The target is a plastocyanin/azurin family copper-binding protein from Hyphomicrobium.

Target sequence: MPKIKLSVVLVGLLQFALTAPTSAGEIARVTINQLAFSPSDIEAKVGDTVEWINGDFIDHTATAKTGEWDVTIVAGHSAQLRLTRAGSFSYFCRVHPNMTGTINVVAN

Starting nanobody, numbered sequentially along the chain: QVQLVESGGGLVQAGGSLRLSCAASGSDLSKDLVGWYRQAPGKQRELVAAIYPDGRTGYADSVKGRFTLSRDNAKNTVYLQMNSLKPEDTAVYYCNVLGDDEYWGQGTQVTVSS

Here is the predicted structure of the unmutated complex.
């Protein structure tokens, strides 16, 4: 005869009580078409993710002018960057320096 | 600053073919990412094809399968072979080095009649 305590059965009903993380980041999306970031200027919070979606048929980068990050976005694919530091970050494509954008990251 | 000259345009019936040339003088194209652009009346100039220094090519969906880029480094020239032409392909065609956005040549007119 298996000895099961009533408290063990009630533990099986505790699969719920996990609160969602209150700091779950959002995804800010930037598309790339015809050698342009759209929107070119975005605002985000620390902990958010930027997703670049490359609709062009050539590869691009999103490269911070200060060098903090350099993201390659392959033609027809997307790439992501998690934002870990507040600040205003101007960025460009290394192959197309006139292809520019700005991410303004505010503190939580 | 690269000076590029487009040629090979003309009048052609739908379903026909043309070969455009992009010839450089005074600079070497073999190390450049070269693009073909087109501009129809009243529309913005659009990039339709590009060729990398290593020979990799890319095409806009509207021309993929119909247009083919090639490069002849001995002649310092990039070619755009345009097959199965449609009236929608009617435009002035330009070549340029990607990232150089201030100077454009005269272009070459392509007119596709139905």
């Amino acid at each position: 005869m298996p000895k099961i305590k009533l408290s063990v059965v009630l533990v099986g009903l505790l699969q719920f009580a996990l609160t969602a993380p209150t700091s779950a980041g959002e995804i800010a999306r930037v598309t790339i078409n015809q050698l342009a970031f759209s929107p070119s200027d975005i605002e985000a919070k620390v902990g958010d993710t930027v997703e670049w979606i490359n609709g062009d048929f050539i590869d691009h980068t999103a490269t911070a002018k200060t060098g903090e990050w350099d993201v390659t976005i392959v033609a027809g694919h997307s790439a992501q960057l998690r934002l870990t530091r507040a600040g205003s970050f101007s960025y460009f494509c290394r192959v197309h320096p006139n292809m520019t954008g700005t991410i303004n990251v505010v503190a939580n | 600053q690269v000076q590029l000259v487009e040629s090979g345009g003309g009048l052609v019936q739908a379903g026909g073919s043309l070969r455009l040339s992009c010839a450089a003088s005074g600079s070497d194209l073999s190390k450049d990412l070269v693009g073909w652009y087109r501009q129809a009346p009243g529309k913005q100039r659009e990039l339709v094809a590009a060729i990398y220094p290593d020979g990799r090519t890319g095409y806009a969906d509207s021309v993929k399968g119909r247009f083919t880029l090639s490069r002849d480094n001995a002649k310092n020239t990039v070619y755009l072979q345009m097959n199965s032409l449609k009236p929608e392909d009617t435009a002035v065609y330009y070549c340029n080095v990607l990232g150089d956005d201030e100077y454009w040549g005269q272009g070459t007119q392509v007119t596709v009649s139905s």

All structures and outcomes below were computed, so they describe predicted interface quality and have not been checked by experiment.

Tyr52Lys, in the binder's CDR2, ranked far lower than the starting design. The tyrosine had rested against target Ile58 and formed a hydrogen bond to the backbone of target Asp59. With lysine there, the binder could not be placed reliably on the target. A positive charge near an aspartate may look attractive, but a flexible lysine probably could not replace a flat ring that both covers a hydrophobic side chain and holds a hydroxyl in position.

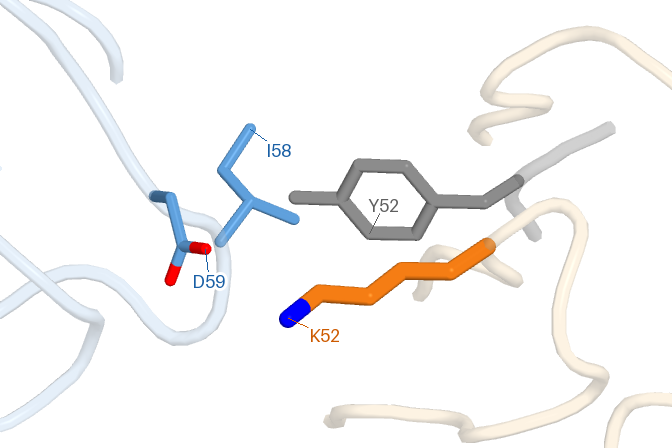
Tyr52Lys beside target Ile58 and Asp59, with the old side chain in gray, the new one in orange and the target's residues in blue. These views use one predicted model apiece and draw its polar contacts as dashes; the description keeps to bonds found in a majority of the models.

Ala50Leu, also in CDR2, was predicted to be very harmful. Alanine had only grazed target Phe57 and Ile58, whereas leucine pressed against both. The added hydrophobic contact does not explain the loss by itself. One possibility is that the larger side chain took up room these target residues needed to settle against the rest of the binder.

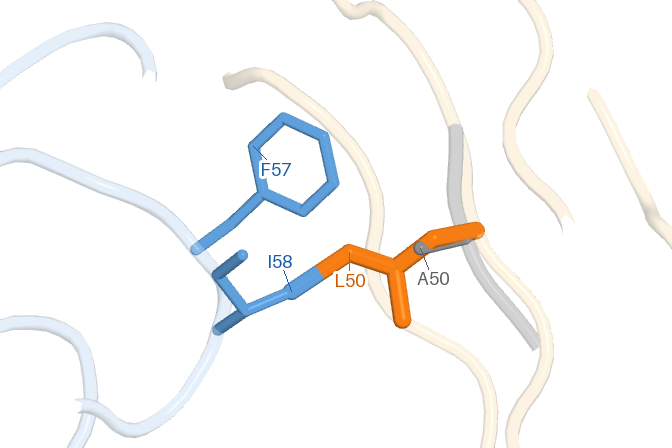
Ala50Leu with target Phe57 and Ile58.

The CDR2 mutation Gly58Met ranked far below the running best, still the starting design. The binder's glycine had lain at the edge of contact with target Phe57, and the methionine variant had no dependable docked position. Having no side chain, glycine may leave the space that lets the phenyl ring approach the binder's surface.

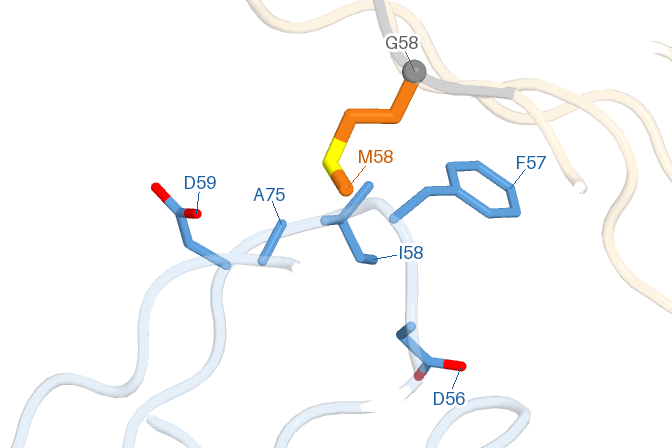
Gly58Met, laid onto the earlier design's pose, with target residues including Phe57, Ile58 and Asp59.

Arg56Tyr was predicted to be harmful. This CDR2 arginine had formed a salt bridge with target Asp59, and the tyrosine kept no consistent contact with the target. Losing the charge pair is the likely cost, since a neutral phenol cannot complement a carboxylate as a guanidinium group does.

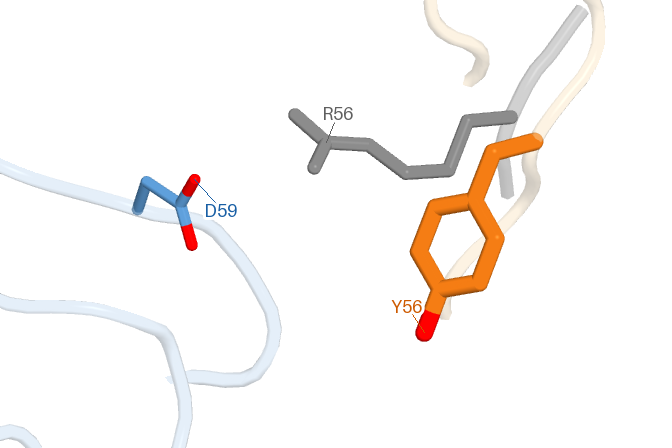
Arg56Tyr with target Asp59.

With Tyr52Ile, the design ranked much lower, and its placement on the target became uncertain. Isoleucine is hydrophobic and might in principle have kept the tyrosine's contact with target Ile58. However, it is shorter, branches close to the backbone and has no group to donate to the backbone of Asp59, so hydrophobic character alone did not appear to be enough.

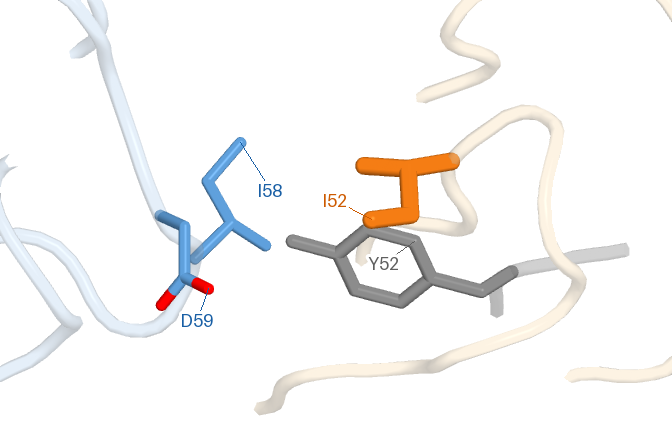
Tyr52Ile with target Ile58 and Asp59.

Tyr52Ser was likewise predicted to be strongly harmful, and no trustworthy binding arrangement emerged. Serine kept a hydroxyl but lost the ring that had carried it outward. It was probably too short either to reach the backbone of target Asp59 or to cover Ile58.

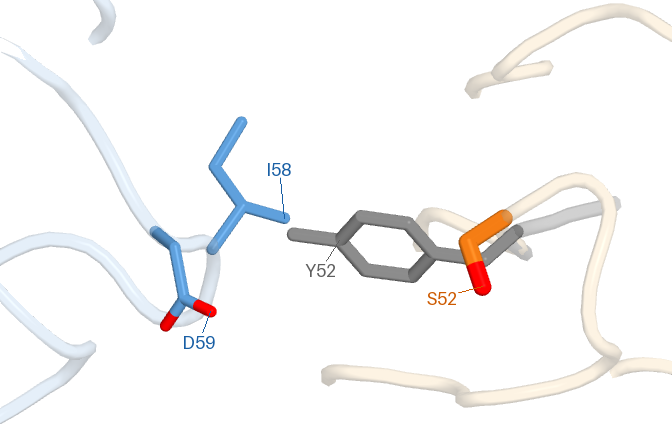
Tyr52Ser, laid onto the earlier design's pose, with target Ile58 and Asp59.

Gly58Val ranked far lower than the running best. As with methionine, the glycine's faint contact with target Phe57 gave way to a complex that could not be modelled with confidence. Valine is much more compact than methionine, which suggested that even a modest side chain crowded this spot, or that the binder's backbone needed glycine's freedom here.

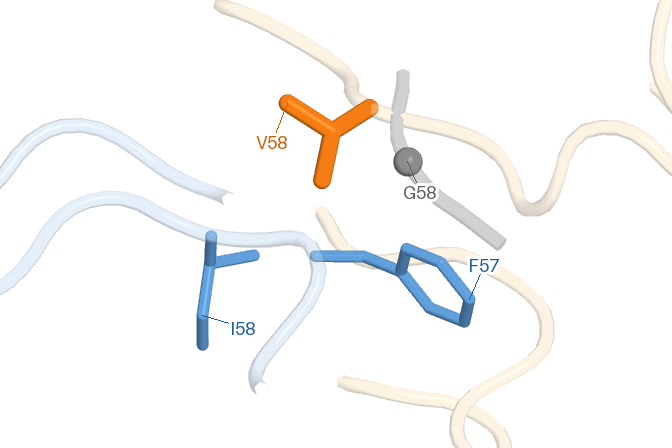
Gly58Val with target Phe57 and Ile58.

In CDR3, Leu98Ser was predicted to be harmful. Leucine had leaned on target His96, while serine only brushed Val95 and His96. Contacts also shifted in the binder's framework: Tyr37 and Leu47 came to rest on target Leu35, and Ala60 lost its contact with target Phe57. The small polar side chain seemingly gave the histidine too little support, and the gains at Leu35 did not make up for what was lost.

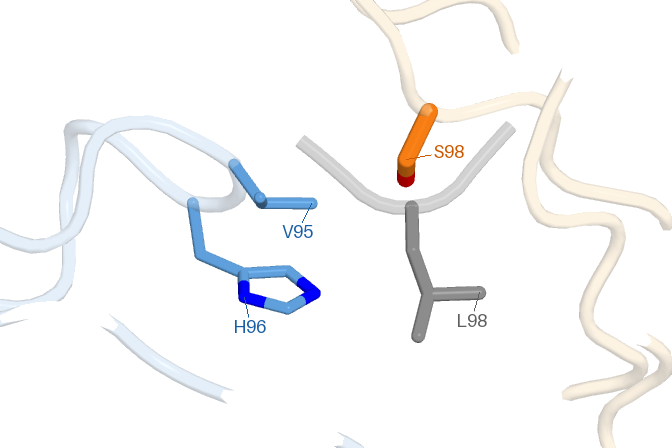
Leu98Ser with target Val95 and His96, the old binder laid onto the new pose.

Leu98Met was predicted to be harmless, ranking about level with the running best, and was not carried forward. Methionine preserved the leucine's contact with target His96 and also reached target Ile58, though this brought no evident gain. Together with the serine result, this suggested that the position needed a fairly large nonpolar side chain, with some latitude in its shape.

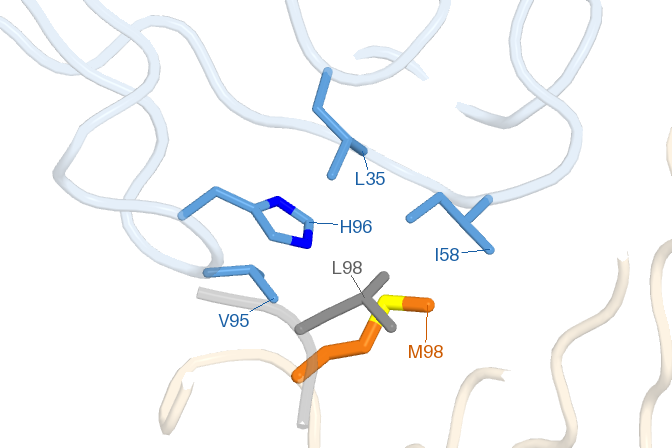
Leu98Met with target Leu35, Ile58, Val95 and His96.

Gly99Tyr, at the neighbouring CDR3 position, ranked higher and became the running best. Glycine had skimmed target Val95 and His96, and tyrosine extended this light contact to Pro97. Aromatic rings often sit well against proline, and replacing glycine can also make a loop less mobile. Either effect could have contributed, but the contacts were too faint to settle the cause.

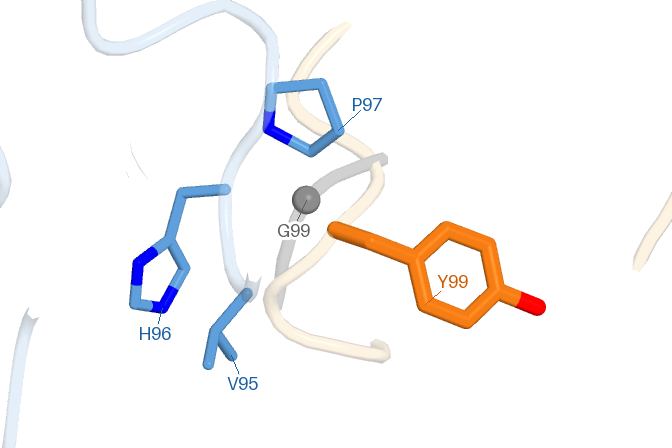
Gly99Tyr with target Val95, His96 and Pro97.

Asp101Ser, made on the design now carrying Tyr99, was predicted to be very harmful. The CDR3 aspartate had been hydrogen-bonded to target Asn98, which serine scarcely reached. Binder Leu47 gained a contact with target Ile58, but this did not rescue the variant. A carboxylate is a strong acceptor for an asparagine amide, and the shorter, neutral serine was probably a poor substitute.

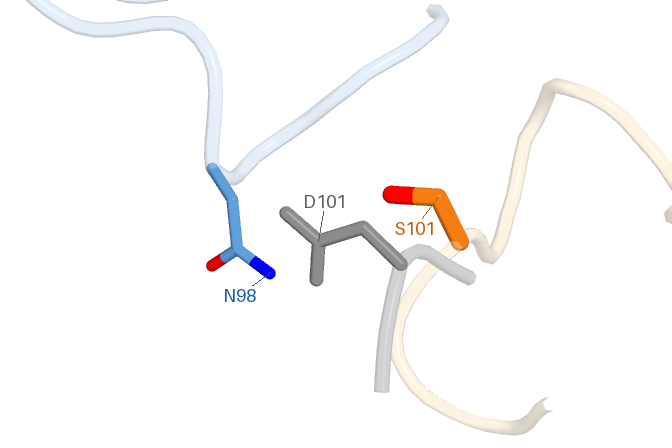
Asp101Ser with target Asn98.

Tyr99Val ranked about the same as the running best, so tyrosine stayed. Where tyrosine had made glancing contacts with target Val95, His96 and Pro97, valine sat against Pro97 and its backbone formed a hydrogen bond with the backbone of Val95. An aromatic ring therefore seemed unnecessary. The advantage over glycine more plausibly came from having a side chain near the proline, or from a steadier loop.

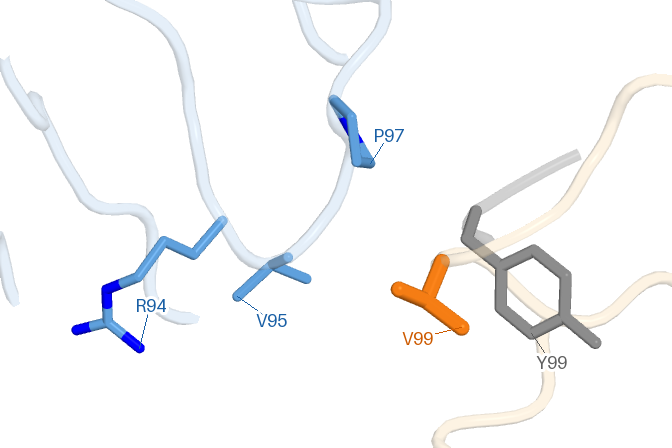
Tyr99Val with target Arg94, Val95 and Pro97.

A much lower ranking followed Asp101Val. The aspartate's hydrogen bond to target Asn98 disappeared, and valine found no lasting contact in its place. Valine is close to aspartate in size but its side chain cannot accept a hydrogen bond, which pointed to polar chemistry as what this site required.

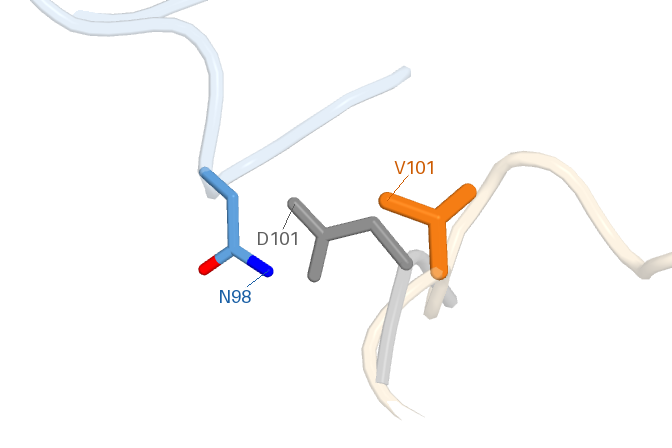
Asp101Val with target Asn98.

Tyr52Asn ranked far lower and left the binder without a well-defined position on the target. Asparagine can donate a hydrogen bond, but it lacks the tyrosine's reach toward the backbone of target Asp59 and its broad face against Ile58. Charged, aliphatic and small polar replacements had now all fared similarly, consistent with a need for the ring, perhaps together with its hydroxyl.

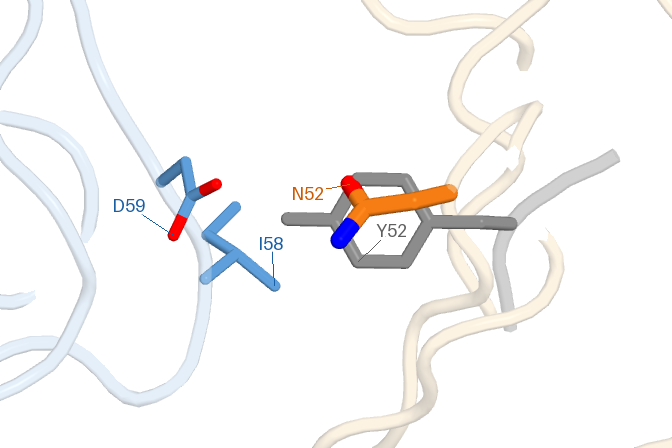
Tyr52Asn with target Ile58 and Asp59.

Tyr59Phe, in the binder's CDR2, was predicted to be helpful and joined Gly99Tyr in the running best. The mutation removed only a hydroxyl, and both the old and the new residue made just marginal contact with target Phe57. The local contacts therefore did not explain the improvement, which may have arisen indirectly from a small adjustment in how the binder sat.

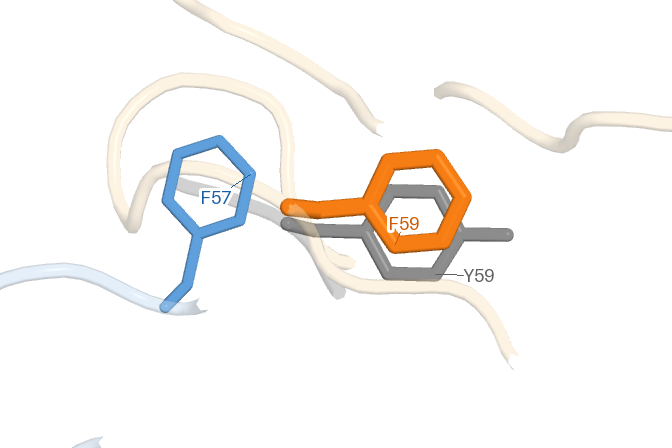
Tyr59Phe with target Phe57.

Asp101Leu ranked far below this new running best. In that design, the aspartate formed hydrogen bonds with both His96 and Asn98 of the target and also lay against His96. Leucine gave these up for a nonpolar contact with target Val95. As with serine and valine, the likely cost was the loss of a carboxylate suited to the polar side of this target loop.

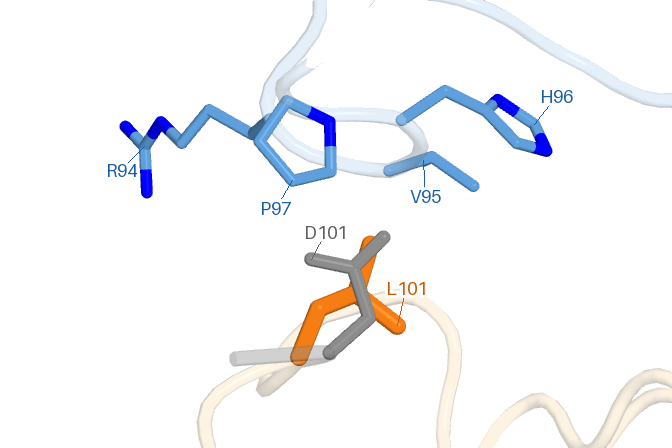
Asp101Leu with target Arg94, Val95, His96 and Pro97, the old binder laid onto the new pose.

The CDR1 mutation Leu33Tyr was predicted to be strongly harmful. Leucine had been in loose contact with target Ile58 and Val95, while tyrosine sat more firmly on Val95 and no longer touched Ile58. The contacts alone do not account for so large a drop, though the bulkier ring may have fitted poorly between the two target loops.

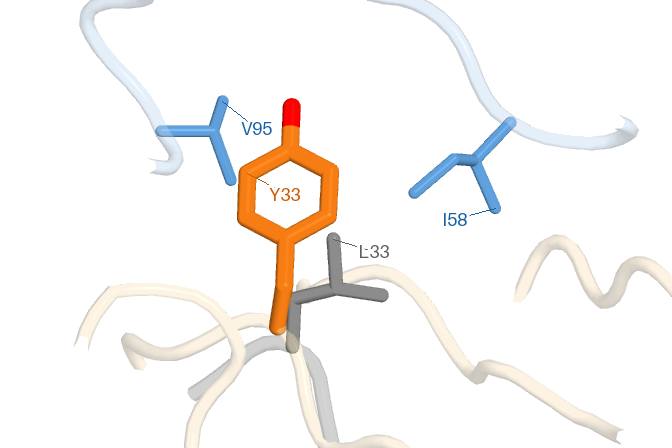
Leu33Tyr with target Ile58 and Val95.

Gly58Ile ranked much lower than the running best. The binder's glycine had again been only just in touch with target Phe57, and with isoleucine no credible docking was found. This matched methionine and valine, and supported the inference that a residue making almost no contact can matter for the room it leaves.

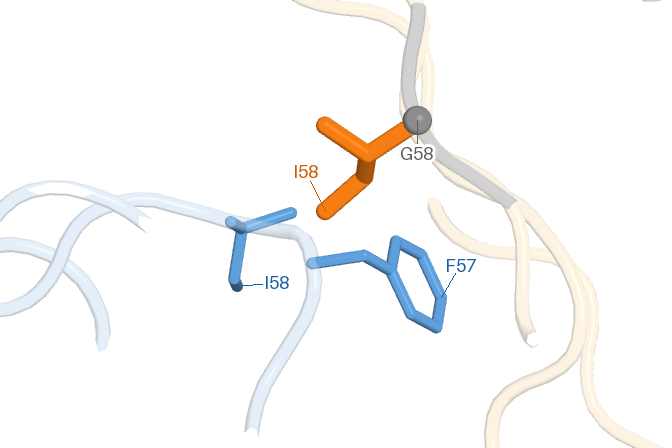
Gly58Ile, laid onto the earlier design's pose, with target Phe57 and Ile58.

The best design overall was Tyr59Phe + Gly99Tyr, which ranked far higher than the start and had a confidently predicted interface.

Final sequence: QVQLVESGGGLVQAGGSLRLSCAASGSDLSKDLVGWYRQAPGKQRELVAAIYPDGRTGFADSVKGRFTLSRDNAKNTVYLQMNSLKPEDTAVYYCNVLYDDEYWGQGTQVTVSS

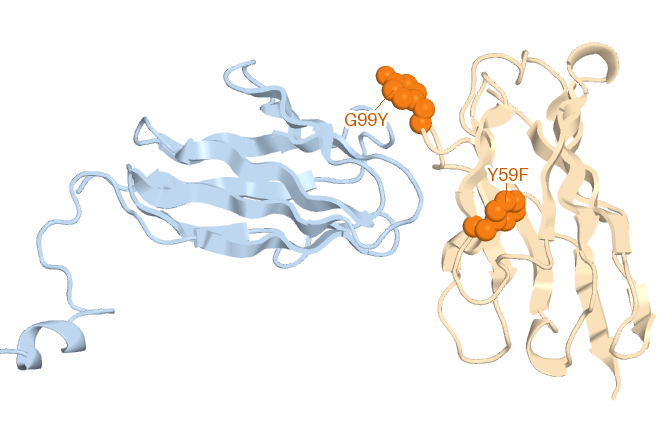
The whole final complex, with the target in pale blue, the binder in pale orange and the side chains that differ from the start as orange spheres.

Taken together, the predictions favored a binder that met the target's loops with both framework and CDR residues. In the final model, binder Tyr37 and Leu47 covered target Leu35, Leu47 and Ala60 lay against target Phe57, and Leu47 made a backbone hydrogen bond to target Gln34. These framework positions were never mutated, so their preferences remain unknown. In CDR2, the predictions favored tyrosine at 52, spanning target Ile58 and the Asp59 backbone, and arginine at 56 to pair with the Asp59 carboxylate. Phenylalanine was preferred to tyrosine at binder position 59, for reasons that remained unclear.

In CDR3, the predictions favored leucine or methionine at 98 beside target His96, tyrosine or valine at 99 against target Pro97, and aspartate at 101 for hydrogen bonds to target His96 and Asn98. They disfavored replacing binder Tyr52 with the nonaromatic residues tried, giving up the charge at 56 or 101, and shrinking 98 to serine. They also disfavored added bulk at binder Leu33, Ala50 and Gly58, where light contact with the target looked like room to fill, yet every larger side chain tried ranked far lower.